# Tuning a nanobody against the HIT-like protein CPn_0488

The target is the Chlamydiaceae HIT-like protein CPn_0488/CP_0266/CPj0488/CpB0508.

Target sequence: MTVFKQIIDGLIDCEKVFENENFIAIKDRFPQAPVHLLIIPKKPIPRFQDIPGDEMILMAEAGKIVQELAAEFGIADGYRVVINNGAEGGQAVFHLHIHLLGGRPLGAIA

Starting nanobody: DVQLQESGGGLVQAGGSLRLSCAASGSVSSFNRMGWWRQAPGKEREFVARIDKSGETYLADSVKGRFTISIDSAENTLALQMNRLKPEDTAVYYCFALLRRRYWGQGTQVTVSS

Folding the sequences together gives this model.
Amino acid sequence: MTVFKQIIDGLIDCEKVFENENFIAIKDRFPQAPVHLLIIPKKPIPRFQDIPGDEMILMAEAGKIVQELAAEFGIADGYRVVINNGAEGGQAVFHLHIHLLGGRPLGAIA
Amino acid sequence: DVQLQESGGGLVQAGGSLRLSCAASGSVSSFNRMGWWRQAPGKEREFVARIDKSGETYLADSVKGRFTISIDSAENTLALQMNRLKPEDTAVYYCFALLRRRYWGQGTQVTVSS
């Protein structure tokens, strides 16, 4: 059970900045930018590569959530969306999550 | 379920003021966030302002300096004080609250005449 599953199930109290039937969003505990949010599907999909084809519609919903949070956090004019896939891609928690980063000029991609 | 009801909309001349209120069926202090979005005819919804449980506020650049968002604990309402209104502020204003999910009000019309 990942920390994200524990938050979704209410086992860990964490301030959510967004929630609907399919997603939560929270602030990253170790922010890499002035705004660093995590958009997390409630369904426990381990990696982006593991999304079933018939559930790829979740990514369209996540994109809309990104746009709304970017507006609510004042970064709509410049942000980066990152999905790390697998350990070599920098994924540390194997529950799919989308990083939303902004609030300063962002550096090189890699 | 949380029920939200906006009030205080209406017609006002440019340069004028309005105060919107949002009444909630639950305690406003229990929500993680409350705020306002607006939608002008033929346009997509636009973020206006939010207030977090900590009391921290954020307002969109288009309204910063003119609008103020606050919680009235005694009235159990969210308020949006709108000053120096412009025709561009004409929209339906929707209150939202976040508890276990986002809840939305029905909206209140604000019309700013030139």

The site is largely acidic. On the target, a strand carrying V17, F18 and E19 lies beside a helix carrying E68, A71, E72 and F73, with loop residues E15, K16, N20 and E21 nearby. The nanobody meets it with all three CDR loops and with framework residues W37 and F47.

Numbering runs sequentially along each chain rather than following an antibody scheme. Every mutation is in the nanobody, and each variant is built on the parent sequence, the best design so far. All structures and effects are model predictions, untested by experiment.

## 1. R50H and L98Y

R50 in CDR2 hydrogen-bonds to the backbone of target E72 and touches F73, while L98 in CDR3 rests on target V17, F18 and E19. Predicted effect on affinity, R50H with L98Y: strongly detrimental. The variant cannot be placed reliably on the target. Histidine may be too short or tyrosine too bulky, but their effects cannot be separated.

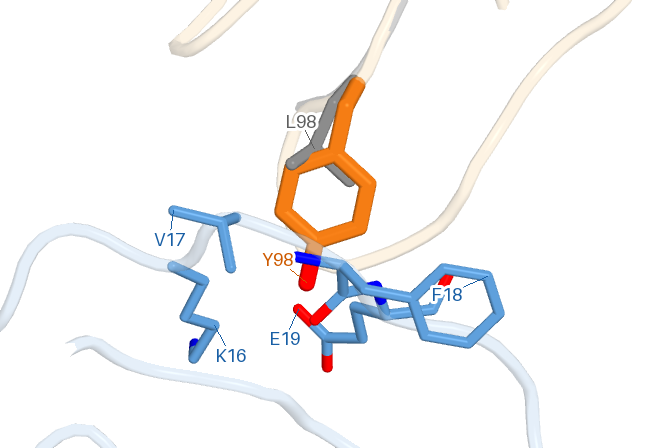
L98Y is overlaid on the parent's pose near target K16 to E19, with the old side chain gray, the new one orange and target residues blue. Dashes in these pictures mark polar contacts in a single prediction; the text counts only contacts that most of the models share.

## 2. R33S and L98V

R33 in CDR1 hydrogen-bonds to the backbone of target V17, touches V17 and F73, and forms a salt bridge with E72. L98 lies against the same target strand. For this binder, R33S with L98V is expected to hinder binding. No dependable binding geometry emerges. Valine may fall short of the strand, although either mutation could be responsible.

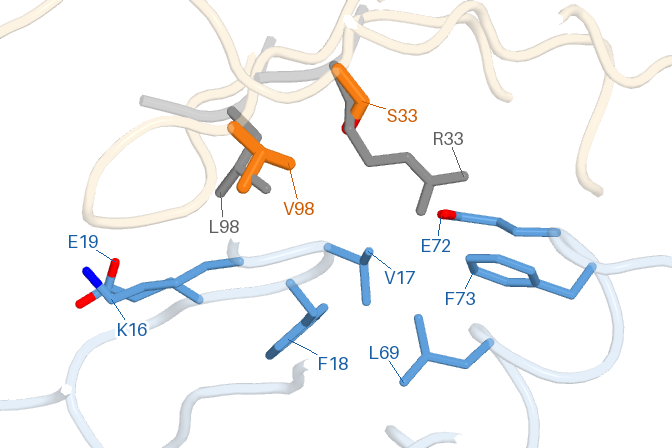
R33S and L98V are shown with target V17, F18, E72 and F73.

## 3. D52E

D52 in CDR2 sits near another negative charge, target E15. Applied to this binder, D52E is predicted to be highly detrimental to binding. The resulting complex is uncertain, but the extra methylene may bring the two acids closer and increase their repulsion.

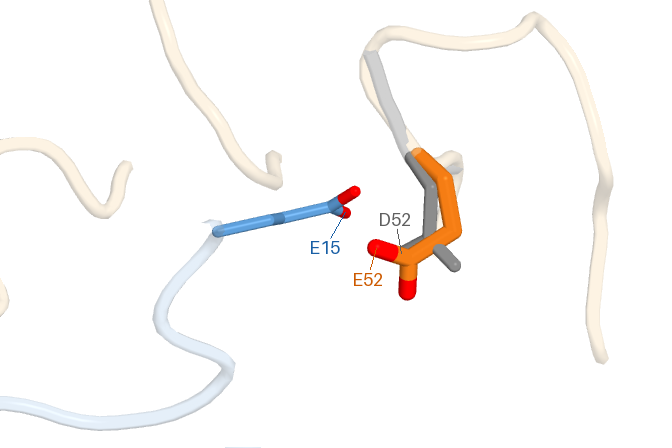
D52E is overlaid on the parent's pose beside target E15.

## 4. R102S

R102 in CDR3 touches target F18, shares a backbone hydrogen bond with E19 and forms a salt bridge with E72. The predicted binding outlook for R102S is strongly negative. The new contacts cannot be assigned. Serine has neither the charge nor the reach for the salt bridge, which probably contributes.

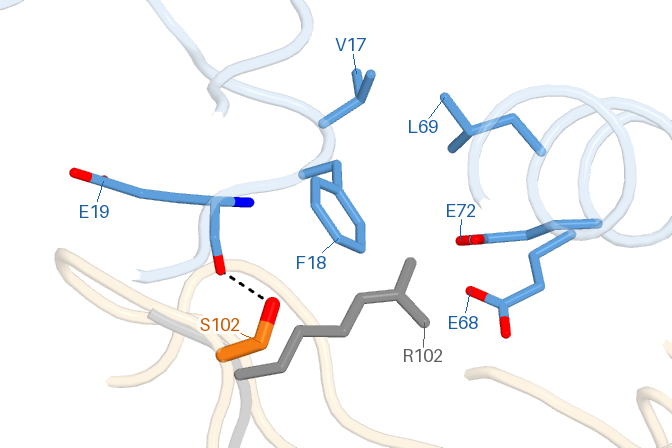
R102S is shown with target F18, E19, E68 and E72.

## 5. Y58V and R102I

Y58 in CDR2 lies against target E72, F73 and G74, while R102 links the target's strand and helix. Computed effect on affinity, Y58V with R102I: strongly detrimental. The model finds no convincing arrangement. An aromatic ring and a positive charge disappear together, and either loss could matter.

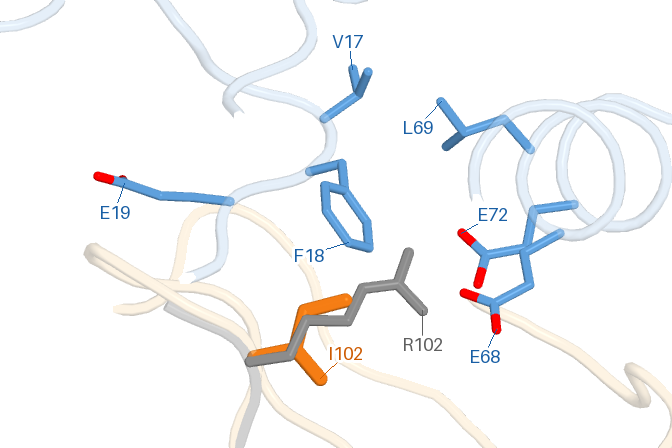
R102I is overlaid on the parent's pose near target F18, E19 and E72.

## 6. R33G

R33 engages target V17, E72 and F73. For this binder, R33G is predicted to help binding, and the variant becomes the parent sequence.

G33 makes no lasting contact. Instead, binder R50 takes over the hydrogen bond to the target V17 backbone and the salt bridge with E72, releasing the E72 backbone. Binder Y58 loses touch with target E72 and G74. The two arginines may have been competing for one spot, so that removing one lets the other settle in.

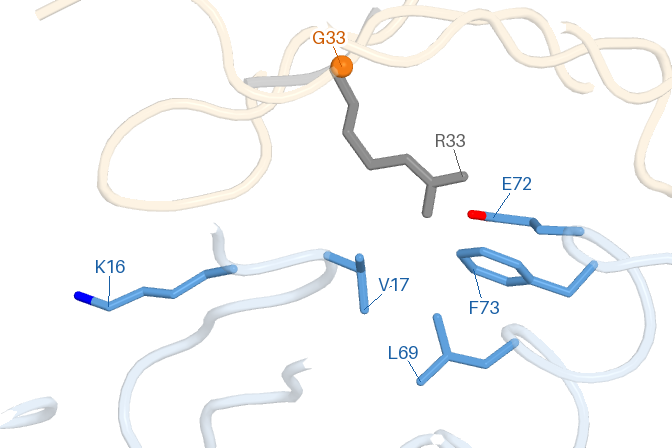
R33G is shown with target V17, E72 and F73.

## 7. L98F

L98 sits against the target strand at V17, F18 and E19. Applied to the new parent, L98F is predicted to be highly detrimental to binding. No reliable placement results. Phenylalanine is also hydrophobic, so its larger, rigid shape is the likelier problem.

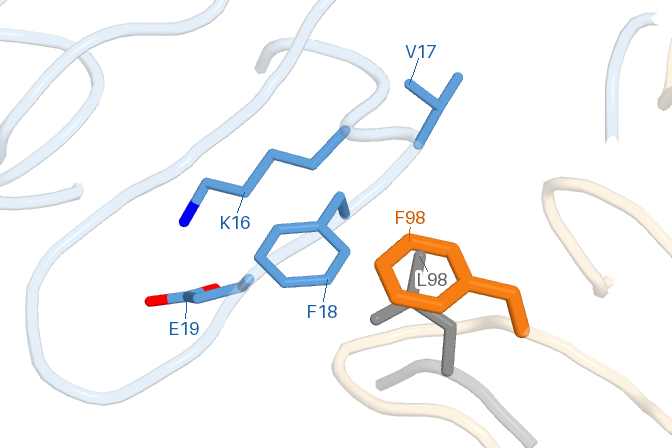
L98F is shown with target K16 to E19.

## 8. R50K

R50 now hydrogen-bonds to the target V17 backbone, pairs with E72 and touches F73. The modelled binding outlook for R50K is strongly negative. The position of the nanobody becomes uncertain. Lysine keeps the charge, but its single amine probably cannot span strand and helix as arginine's broad guanidinium group does.

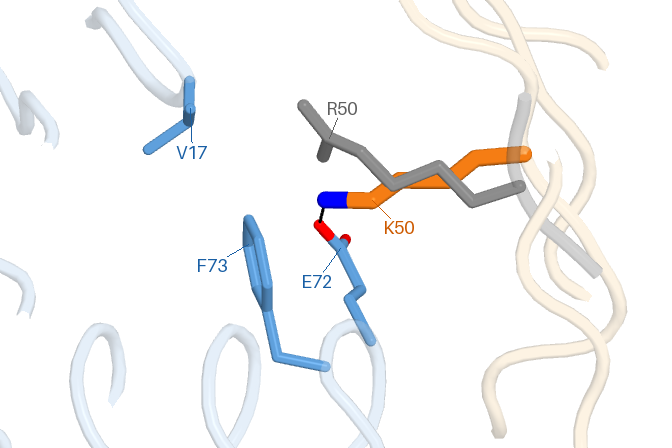
R50K is shown with target V17, E72 and F73.

## 9. L99R

L99 in CDR3 only grazes target E19. Effect on affinity, L99R: essentially none expected. The arginine finds no steady partner, suggesting that extra positive charge achieves little unless it is positioned to meet an acid. The parent sequence keeps L99.

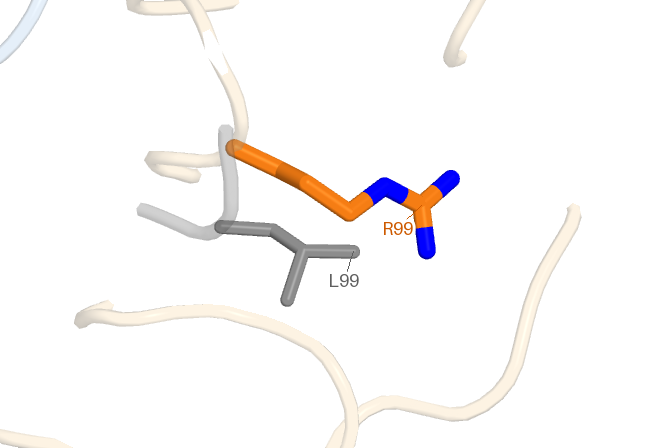
L99R is shown with no target residue close enough to draw.

## 10. N32T and L99I

N32 in CDR1 brushes target E15 and K16, and L99 brushes target E19. For this binder, N32T with L99I is predicted to hinder binding severely. There is no trustworthy complex to inspect, and such faint original contacts do not explain the drop. Both replacements branch at the beta carbon and might alter loop shape.

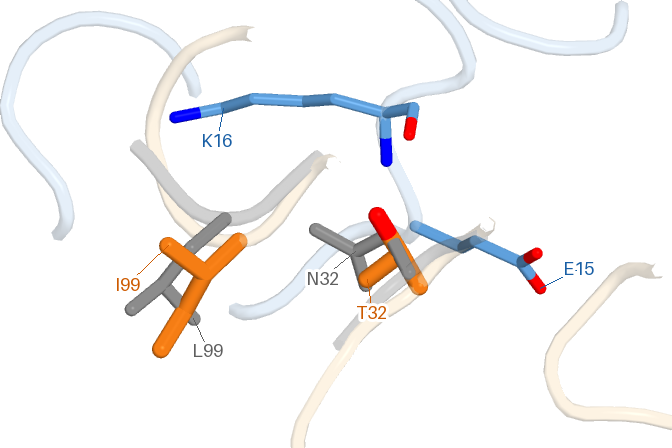
N32T and L99I are overlaid on the parent's pose near target E15 and K16.

## 11. R102K

In the current parent, R102 touches target F18 and forms a salt bridge with E72. Applied to this binder, R102K is predicted to be beneficial for binding, and it joins R33G in the parent sequence.

K102 forms salt bridges with both target E68 and E72, and its backbone hydrogen-bonds to that of target E19. The compact amine may fit between the two glutamates while letting the main chain sit against the strand.

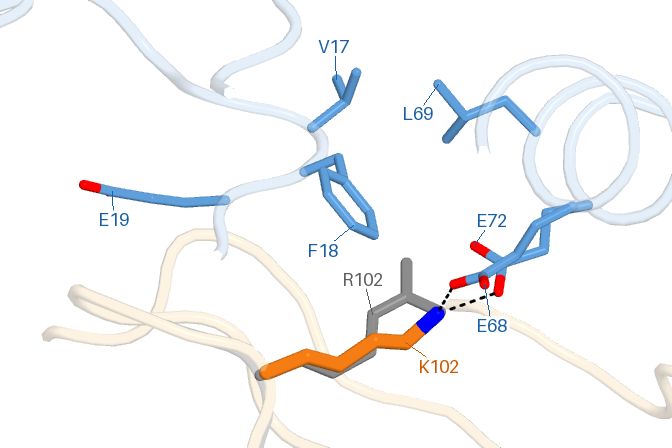
R102K is shown with target F18, E19, E68 and E72.

## 12. L98F

With K102 in place, L98 contacts target V17 and F18. The computed binding outlook for L98F is strongly negative. As in variant 7, the nanobody cannot be placed with confidence, suggesting that the change at 102 makes no extra room for a ring.

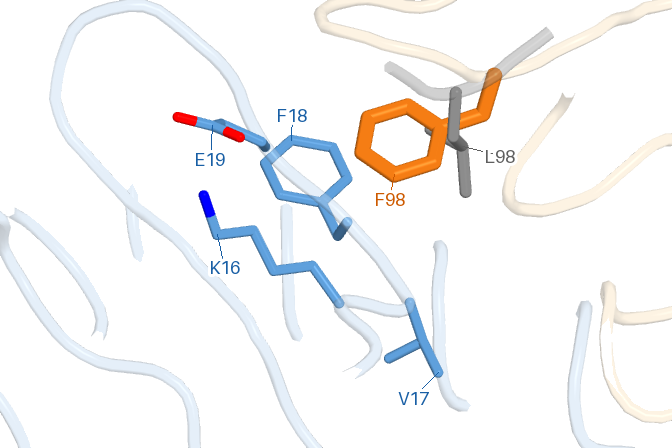
L98F is shown beside target K16, V17, F18 and E19.

## 13. G33R

G33 has no persistent target contact, and G33R restores the starting residue. Predicted effect on affinity, G33R: strongly detrimental.

R33 reclaims target V17, E72 and F73, and binder Y58 regains target E72 and G74. Binder R50, however, loses its hydrogen bond to target V17 and its salt bridge, returning to the target E72 backbone. This reversal supports the idea of competing arginines: a side chain rich in contacts can still be costly if it displaces a neighbour.

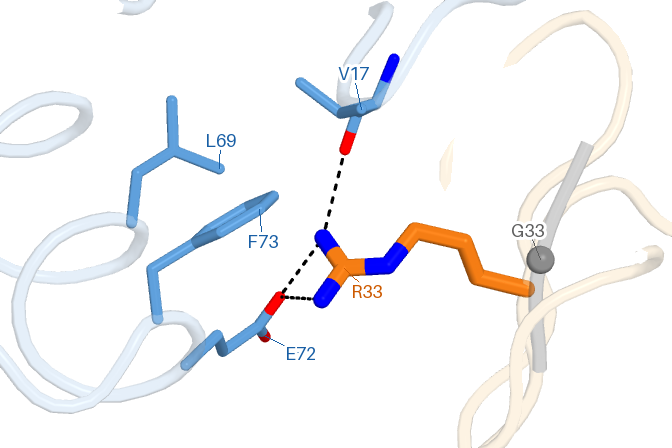
G33R is shown with target V17, L69, E72 and F73.

## 14. L98F and R100S

L98 rests on target V17 and F18, while R100 in CDR3 skims target E19 and K42. For this binder, L98F with R100S is expected to hinder binding.

F98 spreads across target K16 to E19, binder N32 gains target E15 and K16, and binder Y58 reaches target V35. Meanwhile, R50 and K102 lose their hydrogen bonds to the target strand, and W37 loses target E68. The ring may shift the nanobody away from these anchors. The penalty is smaller than for L98F alone, so R100S may soften it.

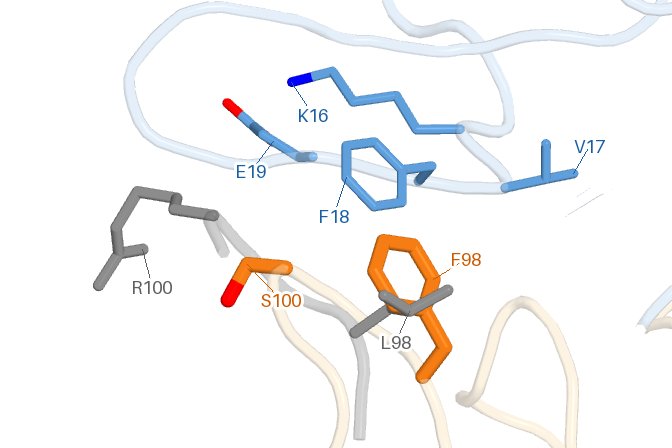
L98F and R100S are shown with target K16 to E19.

## 15. Y58G

Y58 leans on target F73. Applied to this binder, Y58G is predicted to be highly detrimental to binding. Glycine keeps no steady contact, and binder R50 loses its hydrogen bond to target V17. A large side chain here probably both covers the target's phenylalanine and helps position R50.

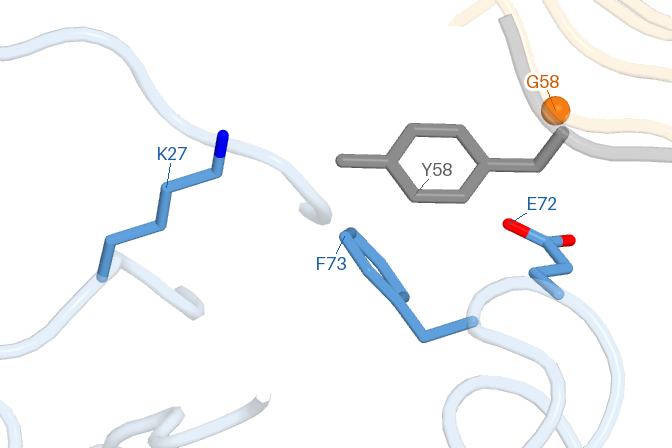
Y58G is shown with target K27, E72 and F73.

## 16. L98P

L98 supplies nonpolar contact with target V17 and F18. The predicted binding outlook for L98P is strongly negative. No clear binding mode emerges. Proline restricts the backbone and removes its amide hydrogen, so it may distort CDR3 as well as sacrifice leucine's reach.

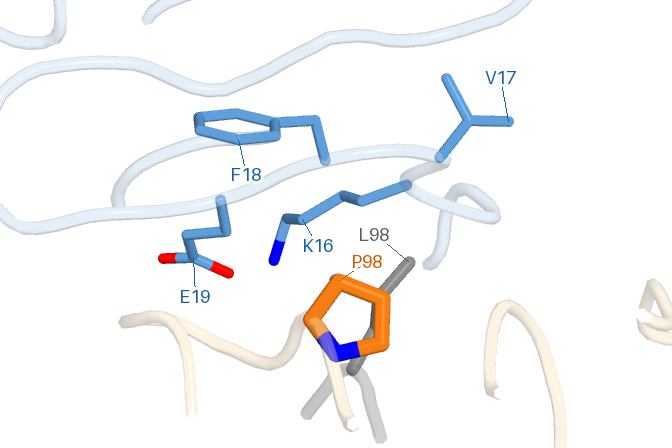
L98P is overlaid on the parent's pose near target K16 to E19.

## 17. R100S and R101H

Both CDR3 arginines make only glancing contact, R100 with target E19 and K42, and R101 with target E19 and N20. Modelled effect on affinity, R100S with R101H: beneficial. Both mutations enter the parent sequence.

H101 settles against target N20 and E21, while S100 stays peripheral. The ring may suit this target loop, and thinning a run of positive charges may ease repulsion within CDR3. Neither mutation can be credited alone.

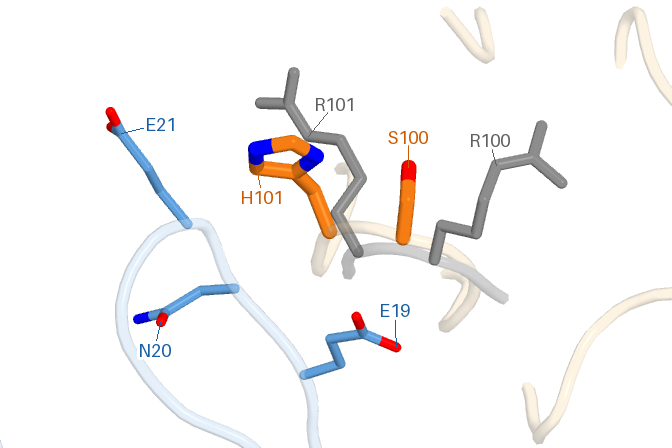
R100S and R101H are shown with target E19, N20 and E21.

## 18. N32W and R50K

N32 lightly touches target E15 and K16, while R50 links target V17 to E72 and F73. For this binder, N32W with R50K is predicted to hinder binding severely. The geometry is too uncertain to read. R50K could suffice to explain the loss, given variant 8, so the effect of tryptophan remains unknown.

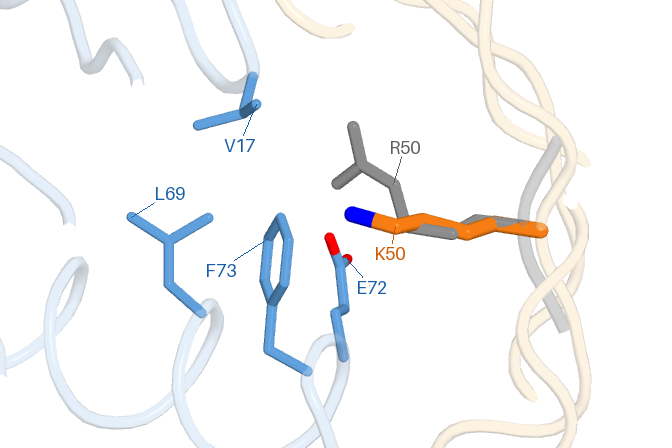
R50K is shown with target V17, L69, E72 and F73.

## 19. S54D and Y58R

S54 in CDR2 has no regular target partner, and Y58 contacts target F73. Applied to this binder, S54D with Y58R is predicted to be roughly neutral for binding, and the parent sequence stands.

D54 lies near target E15 and R58 near target K27, both like-charge pairings. R58 nevertheless still covers target F73, suggesting that its long side chain can stand in for the ring.

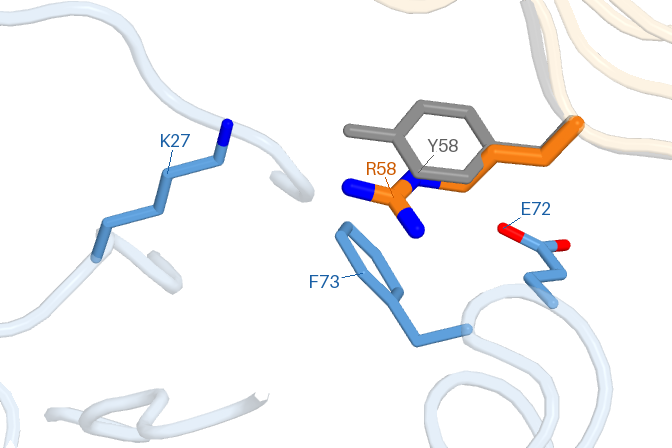
Y58R is shown with target K27, E72 and F73.

## What the target wants from a binder

The best design is variant 17, carrying R33G, R100S, R101H and R102K. It is predicted to bind far better than the starting nanobody, with moderate confidence in the modelled interface.

Final sequence: DVQLQESGGGLVQAGGSLRLSCAASGSVSSFNGMGWWRQAPGKEREFVARIDKSGETYLADSVKGRFTISIDSAENTLALQMNRLKPEDTAVYYCFALLSHKYWGQGTQVTVSS

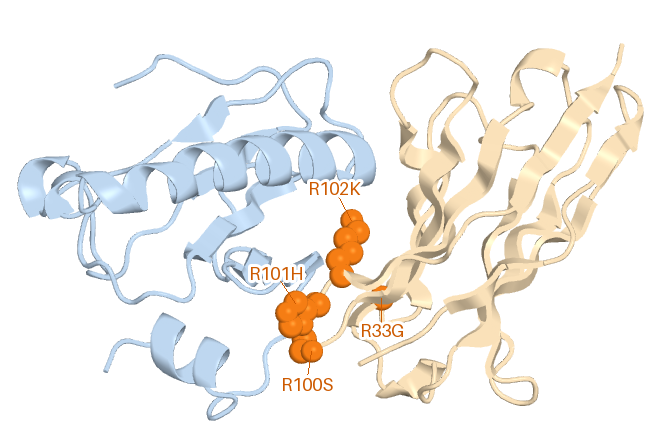
The final complex shows the target in pale blue and the nanobody in pale orange, with side chains that differ from the start as orange spheres.

The predictions favor a binder that grips the target's strand backbone and helix glutamates together. Arginine at 50 joins target V17 to E72, and lysine at 102 joins target E19 to E68 and E72. Charge alone is insufficient, since the two positions prefer different basic residues. Glycine at 33 appears to leave R50 the room it needs.

Around these anchors, the models favor leucine at 98 against target V17 and F18, and a large side chain at 58 over target F73. Serine at 100 and histidine at 101 are favored as a pair. The binder's aromatic W37, F47 and F96 also lie against the target helix, although no variant probes them.

The predictions argue against restoring arginine at 33, placing an aromatic residue or proline at 98, removing the charge at 102 or the side chain at 58, combining N32T with L99I, and lengthening the acid at 52 beside target E15.